Engineer: The binder covers a surface rich in arginine and lysine, with an exposed phenylalanine and several serines and threonines. The target is a GIY-YIG catalytic domain-containing protein from Mycobacteriaceae, and the binder is a 67-residue minibinder.

Target: MDAVARVLAGLSAARSQLADLNAPAAPGVYAFFLRDPGALPGLDESADGIVYIGLSTNLAQRDVDTHFRAGQSGFSTLRRTLGALLIADLGLQPRPRGFGASDSNYRSYRFDEAGEERRSAWMRGHLDVAVQPVADPKQLERALVAIARPPLNLTLWANPDAAAIKAARKACVAAARAAENR

Starting binder: QLTLKELKDLAKEYISDEDDLAIGVAILEKGEKRYGPDDPNYQRVAKFILSGDEHEFKLAYDEIIQN

Modelled complex:
């Protein structure tokens, strides 16, 4: 598919560090790229380095900022996944979100405060980002994920690592529960 | 206006990640209890959950969970 492949090529050509990103106030898709091959333990990476594709209803107010900010891990699928994969490398300690004993308090886990900062620094040091404005980002997201097969997208393609990544996140949930008892 | 059951059913259609869905359902449940099902603030929070946008999801969380 030339059109979707052209969008992927455009995303790769426009990749930059988050600090340099100037995104329009429009709906669209965003992509994260791994700058250094091999920085993510145990995952096969594409030749492009693309690791995650998401959508936003407004790219200027977007999940990209949420993904990079300390303390936001519970609402960013990407941050929860990266934390679970880098827990040993970054010495992360899962913690409950802090709003009671409901299941979501642990499923939306965070890490210790210093660990949250180490993960944010890791993301700034290893990830580039690009955006593509589009009126129907959901359709484009699906098309891009199907072709790019990003290792951190656990849905929209038959990701062979999805079960292992989900198990790593479940271990973080369990660790967050255990931490509350201390 | 959609009922809590209808909102949960829609969330299952729009949120494929198991953990994100559980979080969204918890926010919807807490929001209904806090505001009541007819309150415009609750309906606005429900729209944030169903948007598919993690920023909107965070807005819903902040409003319901963190005030």
């Amino acid at each position: 598919m030339d059109a979707v492949a052209r969008v992927l090529a455009g995303l790769s050509a426009a990749r930059s560090q988050l600090a340099d990103l100037n995104a329009p106030a429009a709906p669209g898709v965003y992509a994260f790229f791994l700058r250094d091959p091999g920085a993510l333990p145990g995952l096969d990476e594409s030749a492009d380095g693309i690791v995650y594709i998401g959508l936003s209803t407004n790219l200027a107010q977007r999940d990209v900022d949420t993904h990079f900010r300390a303390g936001q891990s519970g609402f960013s699928t990407l941050r929860r996944t990266l934390g679970a994969l880098l827990i040993a490398d970054l010495g992360l300690q899962p913690r409950p979100r802090g709003f009671g004993a409901s299941d979501s308090n642990y499923r939306s886990y965070r890490f210790d405060e210093a660990g949250e900062e180490r993960r944010s620094a890791w993301m700034r040091g290893h990830l580039d980002v690009a955006v593509q404005p589009v009126a129907d980002p959901k359709q484009l997201e699906r098309a891009l994920v199907a072709i790019a097969r990003p290792p951190l997208n656990l849905t929209l393609w038959a990701n062979p690592d999805a079960a292992a990544i989900k198990a790593a996140r479940k271990a973080c949930v369990a660790a967050a529960r255990a931490a509350e008892n201390r | 206006q959609l009922t809590l059951k209808e909102l949960k059913d829609l969330a299952k259609e729009y949120i494929s990640d198991e953990d994100d869905l559980a979080i969204g359902v918890a926010i919807l449940e807490k929001g209904e209890k806090r505001y009541g099902p007819d309150d415009p603030n609750y309906q606005r929070v429900a729209k944030f959950i169903l948007s598919g946008d993690e920023h909107e999801f965070k807005l819903a969380y902040d409003e319901i969970i963190q005030n």

Analyst: All structures and binding effects here are computed, and only experiments could confirm them. Each candidate is compared with the parent, the best design so far.

Engineer: What happens with E18->D, A22->K and G52->M in the binder?

Analyst: Computed binding goes down sharply. In the parent, A22 on helix 2 rests against target R107, while E18 and loop residue G52 only graze the target. The candidate has no reliable placement, so its contacts are unknown. A lysine beside R107 could be repelled, but no single change can be blamed. The parent stays.

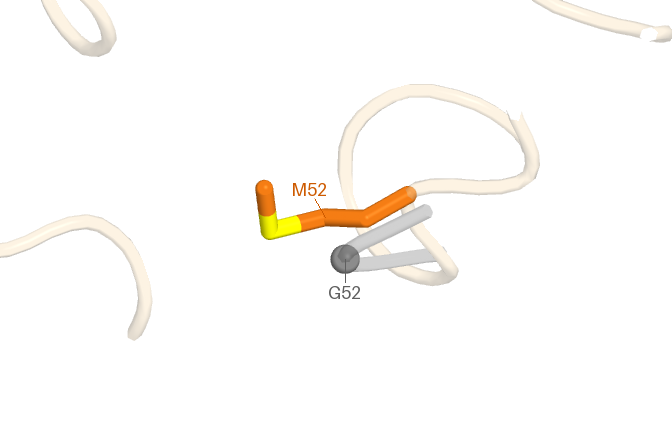
G52->M laid onto the parent's pose, with the old residue gray and the new orange; target residues, blue in close-ups, are too distant to appear. The close-ups each come from a single predicted structure, whose polar contacts are dashed; only those that persist from model to model count as bonds in the text.

Engineer: And D17->S, D19->A and A22->V?

Analyst: This candidate is predicted to bind far more weakly and is dropped. Binder D17 forms salt bridges with target R80 and R169, and binder D19 with R107 and R169. Serine and alanine cannot supply those charges, which plausibly explains the loss, though valine may also crowd R107. The altered complex is too uncertain to inspect.

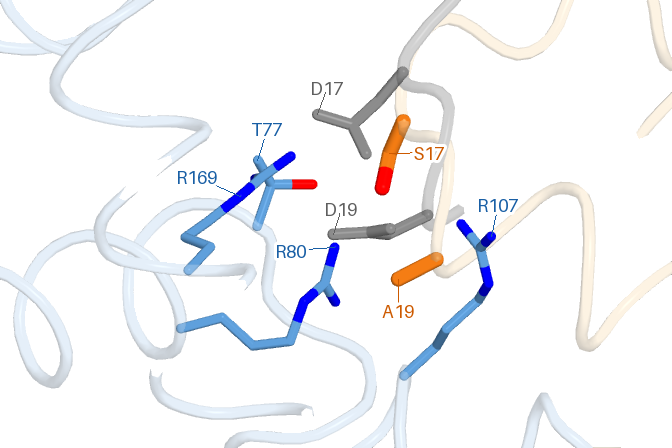
D19->A and D17->S laid onto the parent's pose, with target T77, R80, R107 and R169.

Engineer: What about A26->E, on helix 2?

Analyst: Computed binding goes up by a large margin, making this the parent. Alanine hardly reaches target S104, whereas glutamate hydrogen-bonds to target S102 and S104 and to the S104 backbone. The longer side chain apparently brings hydrogen-bond acceptors within reach of these donors. Elsewhere, binder Y61 gains contact with S104, and binder Q66 meets target G98 and bonds to the F99 backbone.

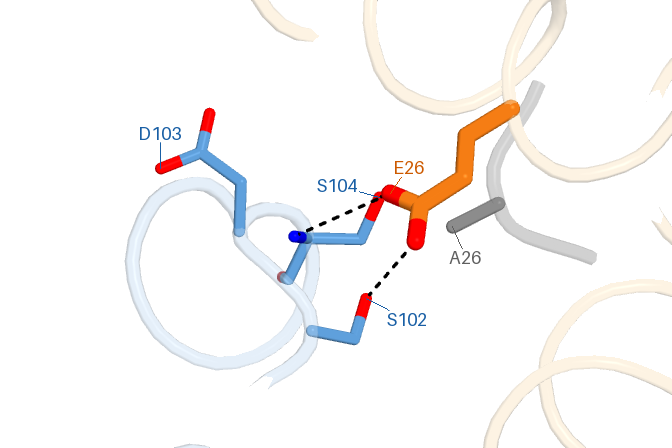
A26->E with target S102, D103 and S104.

Engineer: How do S16->Y and F57->I fare together?

Analyst: They come out ahead in the prediction, and both carry forward. At binder loop position 16, tyrosine keeps contact with target L156 but gives up serine's hydrogen bond to T155. On helix 4, isoleucine lies against target F75, as phenylalanine does in the parent. Nearby, binder E54 and E56 gain packing with target T77 and T57, respectively. The smaller side chain may let the helix settle better, but the two changes are not separated.

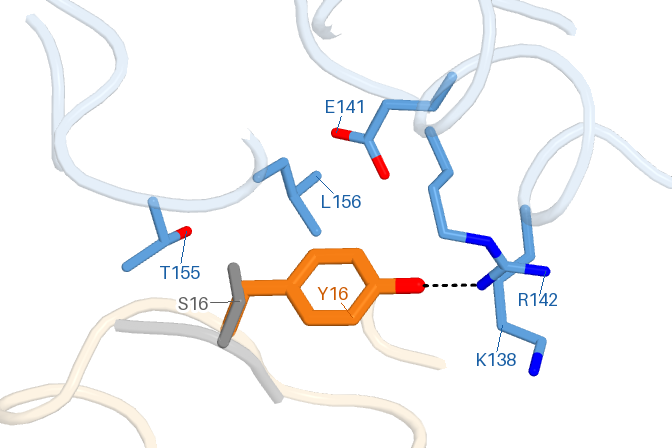
S16->Y with target K138, E141, R142, T155 and L156.

Engineer: What does Y16->K do?

Analyst: Predicted binding is about the same, so tyrosine stays. Lysine still touches target L156 and adds a salt bridge to E141. An exposed ion pair may barely repay the cost of displacing water, especially with target K138 and R142 nearby.

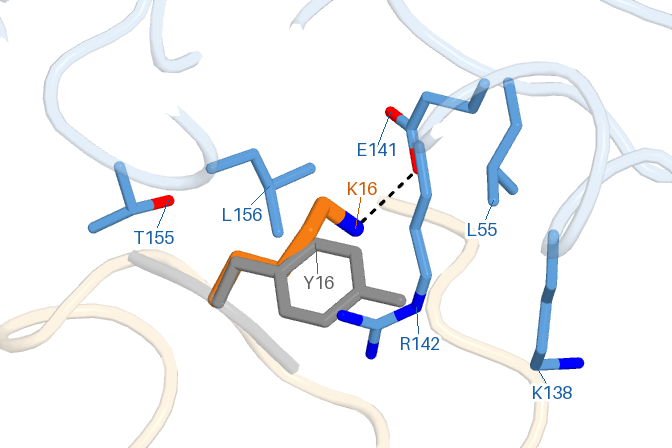
Y16->K with target K138, E141, R142 and L156.

Engineer: And Y16->L?

Analyst: It comes out level in the prediction and is not kept. Leucine takes over tyrosine's contact with target L156, suggesting that this contact needs no aromatic ring.

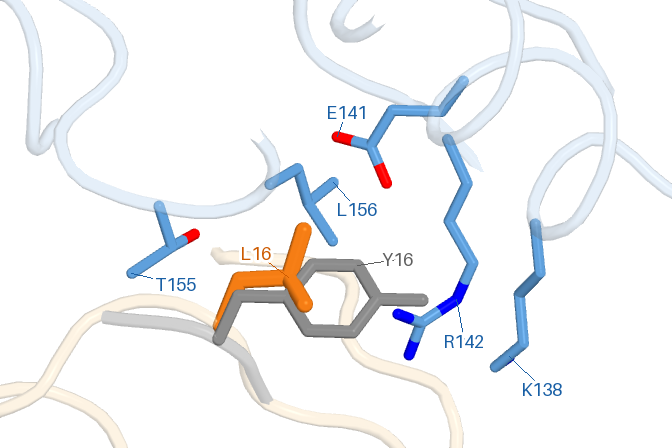
Y16->L with target E141, T155 and L156.

Engineer: What about an acid there, Y16->D?

Analyst: Again computed binding hardly moves, and the parent stands. Aspartate retains the target L156 contact and forms a salt bridge with K138, but sits near the like charge of E141. Those effects may cancel. This mixed-charge patch seems to have little preference among the side chains offered.

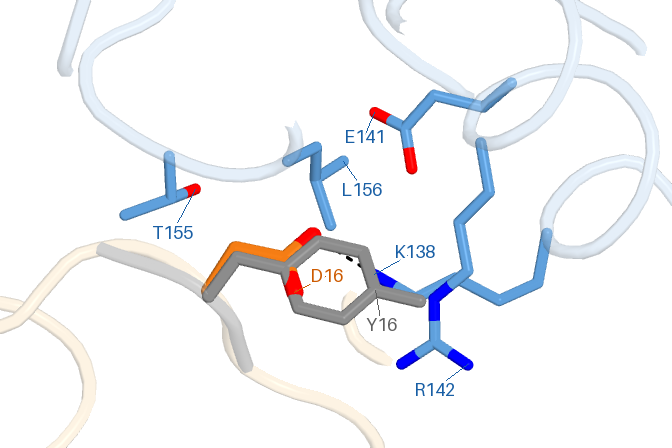
Y16->D with target K138, E141 and L156.

Engineer: Suppose Y14->Q comes with E26->Q?

Analyst: The pair leaves predicted binding essentially unchanged, and neither is kept. On helix 1, binder Q14 lies against target K138 as tyrosine does, and adds a hydrogen bond through its own backbone. Binder Q26 still bonds to target S102 and S104, although the bond to the S104 backbone is lost. Unless the changes offset each other, reaching the serines seems to matter more than carrying a charge.

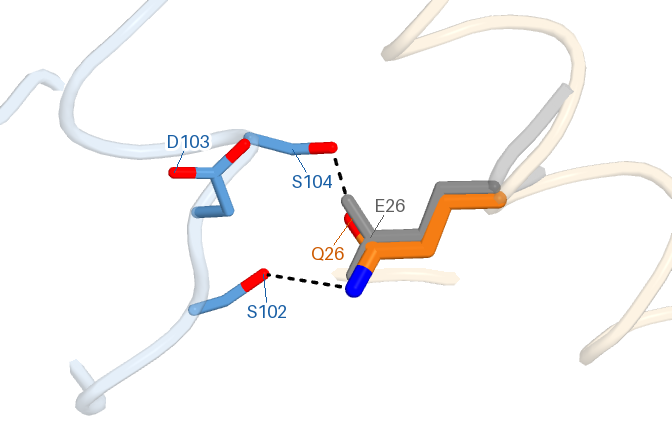
E26->Q with target S102, D103 and S104.

Engineer: How about Y61->M, on helix 4?

Analyst: That is predicted to weaken binding, so Y61 remains. The tyrosine fits against target F75, R97 and S104 and hydrogen-bonds to N105. Methionine reaches R97, S104 and S108, but loses F75 and the N105 bond, while binder Q66 loses contact with target G98. The site probably suits a broad ring with a polar tip, and methionine offers neither.

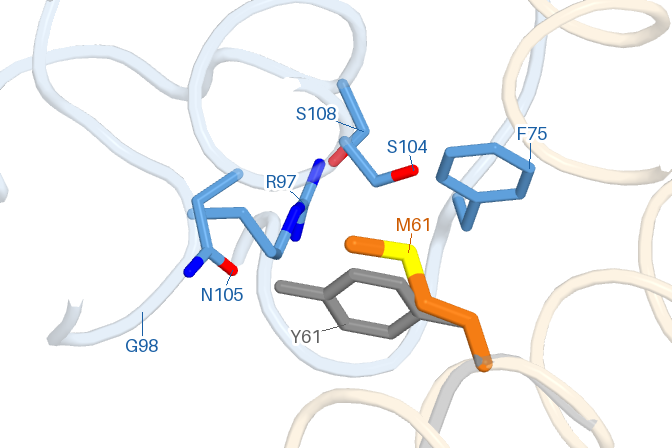
Y61->M with target F75, R97, S104, N105 and S108.

Engineer: What comes of Y14->M, Y16->S and F48->N?

Analyst: This candidate is predicted to bind more tightly and becomes the parent. Binder M14 keeps the packing against target K138 and adds a backbone hydrogen bond to it. Binder S16, the starting residue again, touches target L156 and bonds through its backbone to T155. Position 48, on helix 3, has no stable target contact before or after, so any effect there is presumably indirect. Credit belongs to the combination.

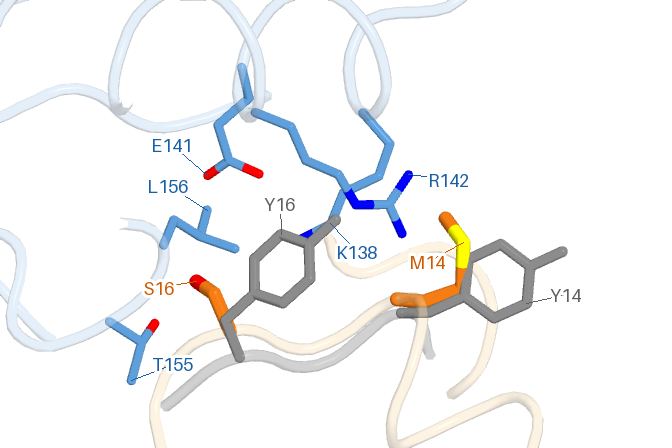
Y16->S and Y14->M with target K138, T155 and L156.

Engineer: And E18->N, D19->S and D53->E?

Analyst: They fall far behind in the prediction and are discarded. In the parent, binder E18 pairs with target K166, and binder D19 with R107 and R169. Binder loop residue D53 nestles against target S56 and T57, hydrogen-bonding to the threonine's side chain and backbone. The candidate has no dependable bound arrangement. Lost charge pairing is a plausible cause, as in the other candidate lacking D19, but a longer acid at 53 could also spoil the fit.

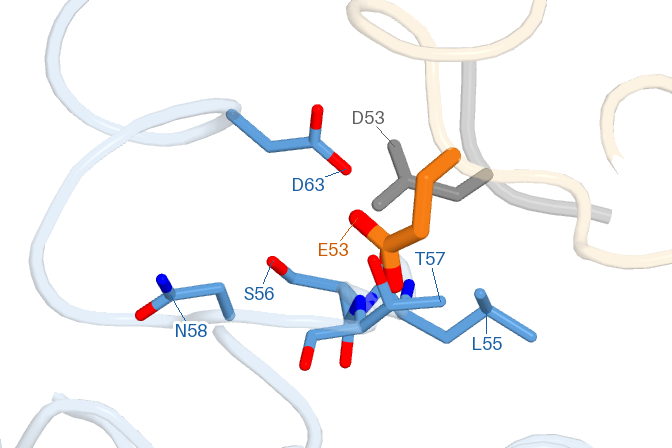
D53->E laid onto the parent's pose, with target L55, S56, T57, N58 and D63.

Engineer: What about E13->V, I23->E and S51->F?

Analyst: Computed binding goes down steeply, and the parent is retained. Binder I23, on helix 2, sits among target F75, S104, R107 and S108. Glutamate gains a salt bridge to R97 and a hydrogen bond to S108, but loses packing against R107 and S108. Burying a charge there may cost more than those bonds return. Binder E26 also loses its bond to the S104 backbone. Meanwhile, the backbone bond from binder position 13 shifts from target R142 to K138, and binder F51 makes one to target T57, so position 23 is only a suspect.

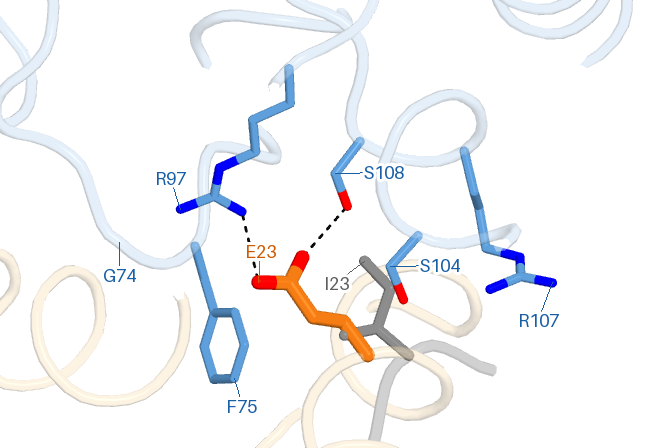
I23->E with target F75, R97, S104, R107 and S108.

Engineer: How does E54->D compare?

Analyst: The prediction is roughly a tie, and E54 stays. On helix 4, aspartate preserves the hydrogen bonds to the side chain and backbone of target T77, but loses glutamate's packing along F75, S76 and T77. That packing appears dispensable while the bonds remain.

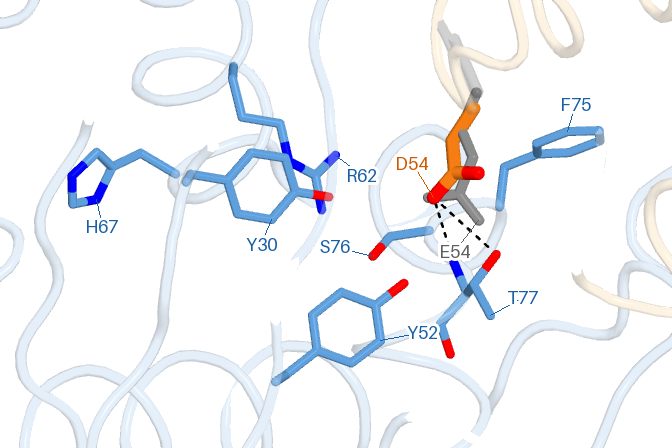
E54->D with target R62, H67, F75, S76 and T77.

Engineer: And M14->S?

Analyst: Computed binding holds steady, so methionine remains. Serine trades the packing and backbone bond with target K138 for a side-chain hydrogen bond, and the backbone of binder L50 also bonds to that lysine. The new polar contacts may make up for what is lost.

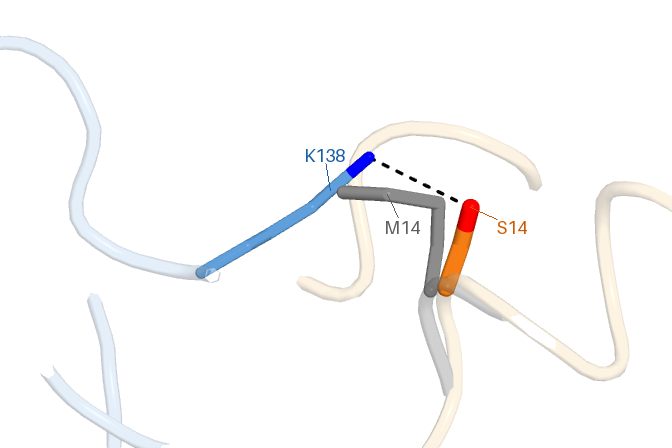
M14->S with target K138.

Engineer: What does A22->G do?

Analyst: It makes little difference to predicted binding and is not adopted. Without alanine's methyl group, the contact with target R107 nearly vanishes, while binder Y61 gains a bond to the target G98 backbone. The methyl contact seems minor or easily compensated.

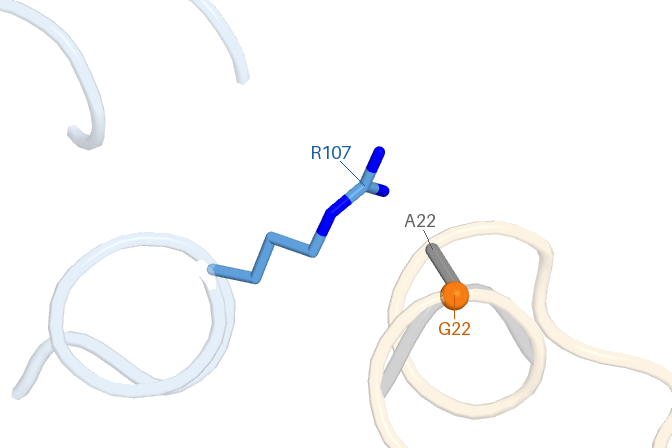
A22->G with target R107.

Engineer: How about E18->Q, D20->S and E56->D?

Analyst: They come out even with the parent in the prediction, and none is kept. Binder Q18 loses the salt bridge to target K166. Binder S20 keeps a hydrogen bond to target T77 and replaces the R80 salt bridge with a hydrogen bond. On helix 4, D56 bonds to target T57, which glutamate only brushes. Some acids on helix 2 thus appear replaceable, though the new bond could mask a loss.

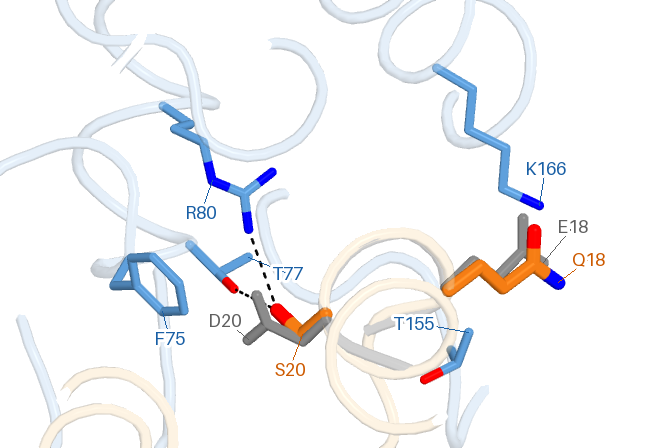
D20->S and E18->Q with target F75, T77, R80, T155 and K166.

Engineer: Which design is best overall?

Analyst: The one differing from the start by Y14->M, A26->E, F48->N and F57->I, which is predicted to bind far more tightly than the starting binder.

Its sequence: QLTLKELKDLAKEMISDEDDLAIGVEILEKGEKRYGPDDPNYQRVAKNILSGDEHEIKLAYDEIIQN

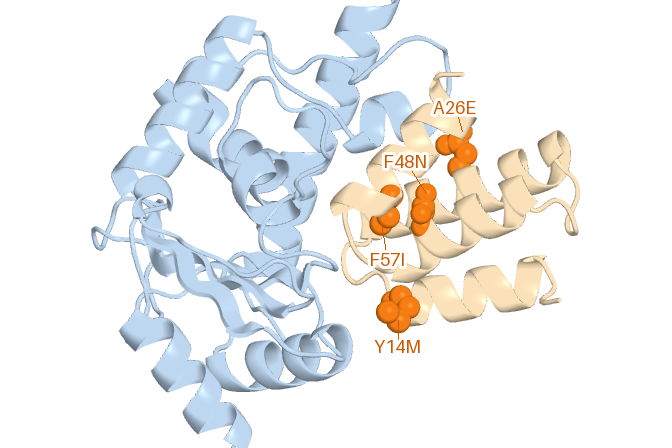
The whole final complex, with the target pale blue, the binder pale orange and side chains that differ from the start as orange spheres.

Engineer: So what does this target want from a binder?

Analyst: The predictions favor a long hydrogen-bonding side chain at binder position 26, glutamate or probably glutamine, to reach target S102 and S104. Around target F75 they favor hydrophobic packing from binder I23, I57 and Y61, with the tyrosine also bonding to target N105. The evidence is cleanest for 26 and 61, where single changes isolate the effect.

The favored designs also keep binder D17 and D19 facing target R80, R107 and R169, binder D53 against target T57, and an acid of either length at 54 for target T77. Binder positions 14 and 16 tolerate varied chemistry, and 22 accepts alanine or glycine.

The predictions argue against alanine at 26 and methionine at 61. More tentatively, since these changes come in groups, they discourage removing the acids at 17 and 19, putting a charge at 23, or enlarging 22, 52 or 53.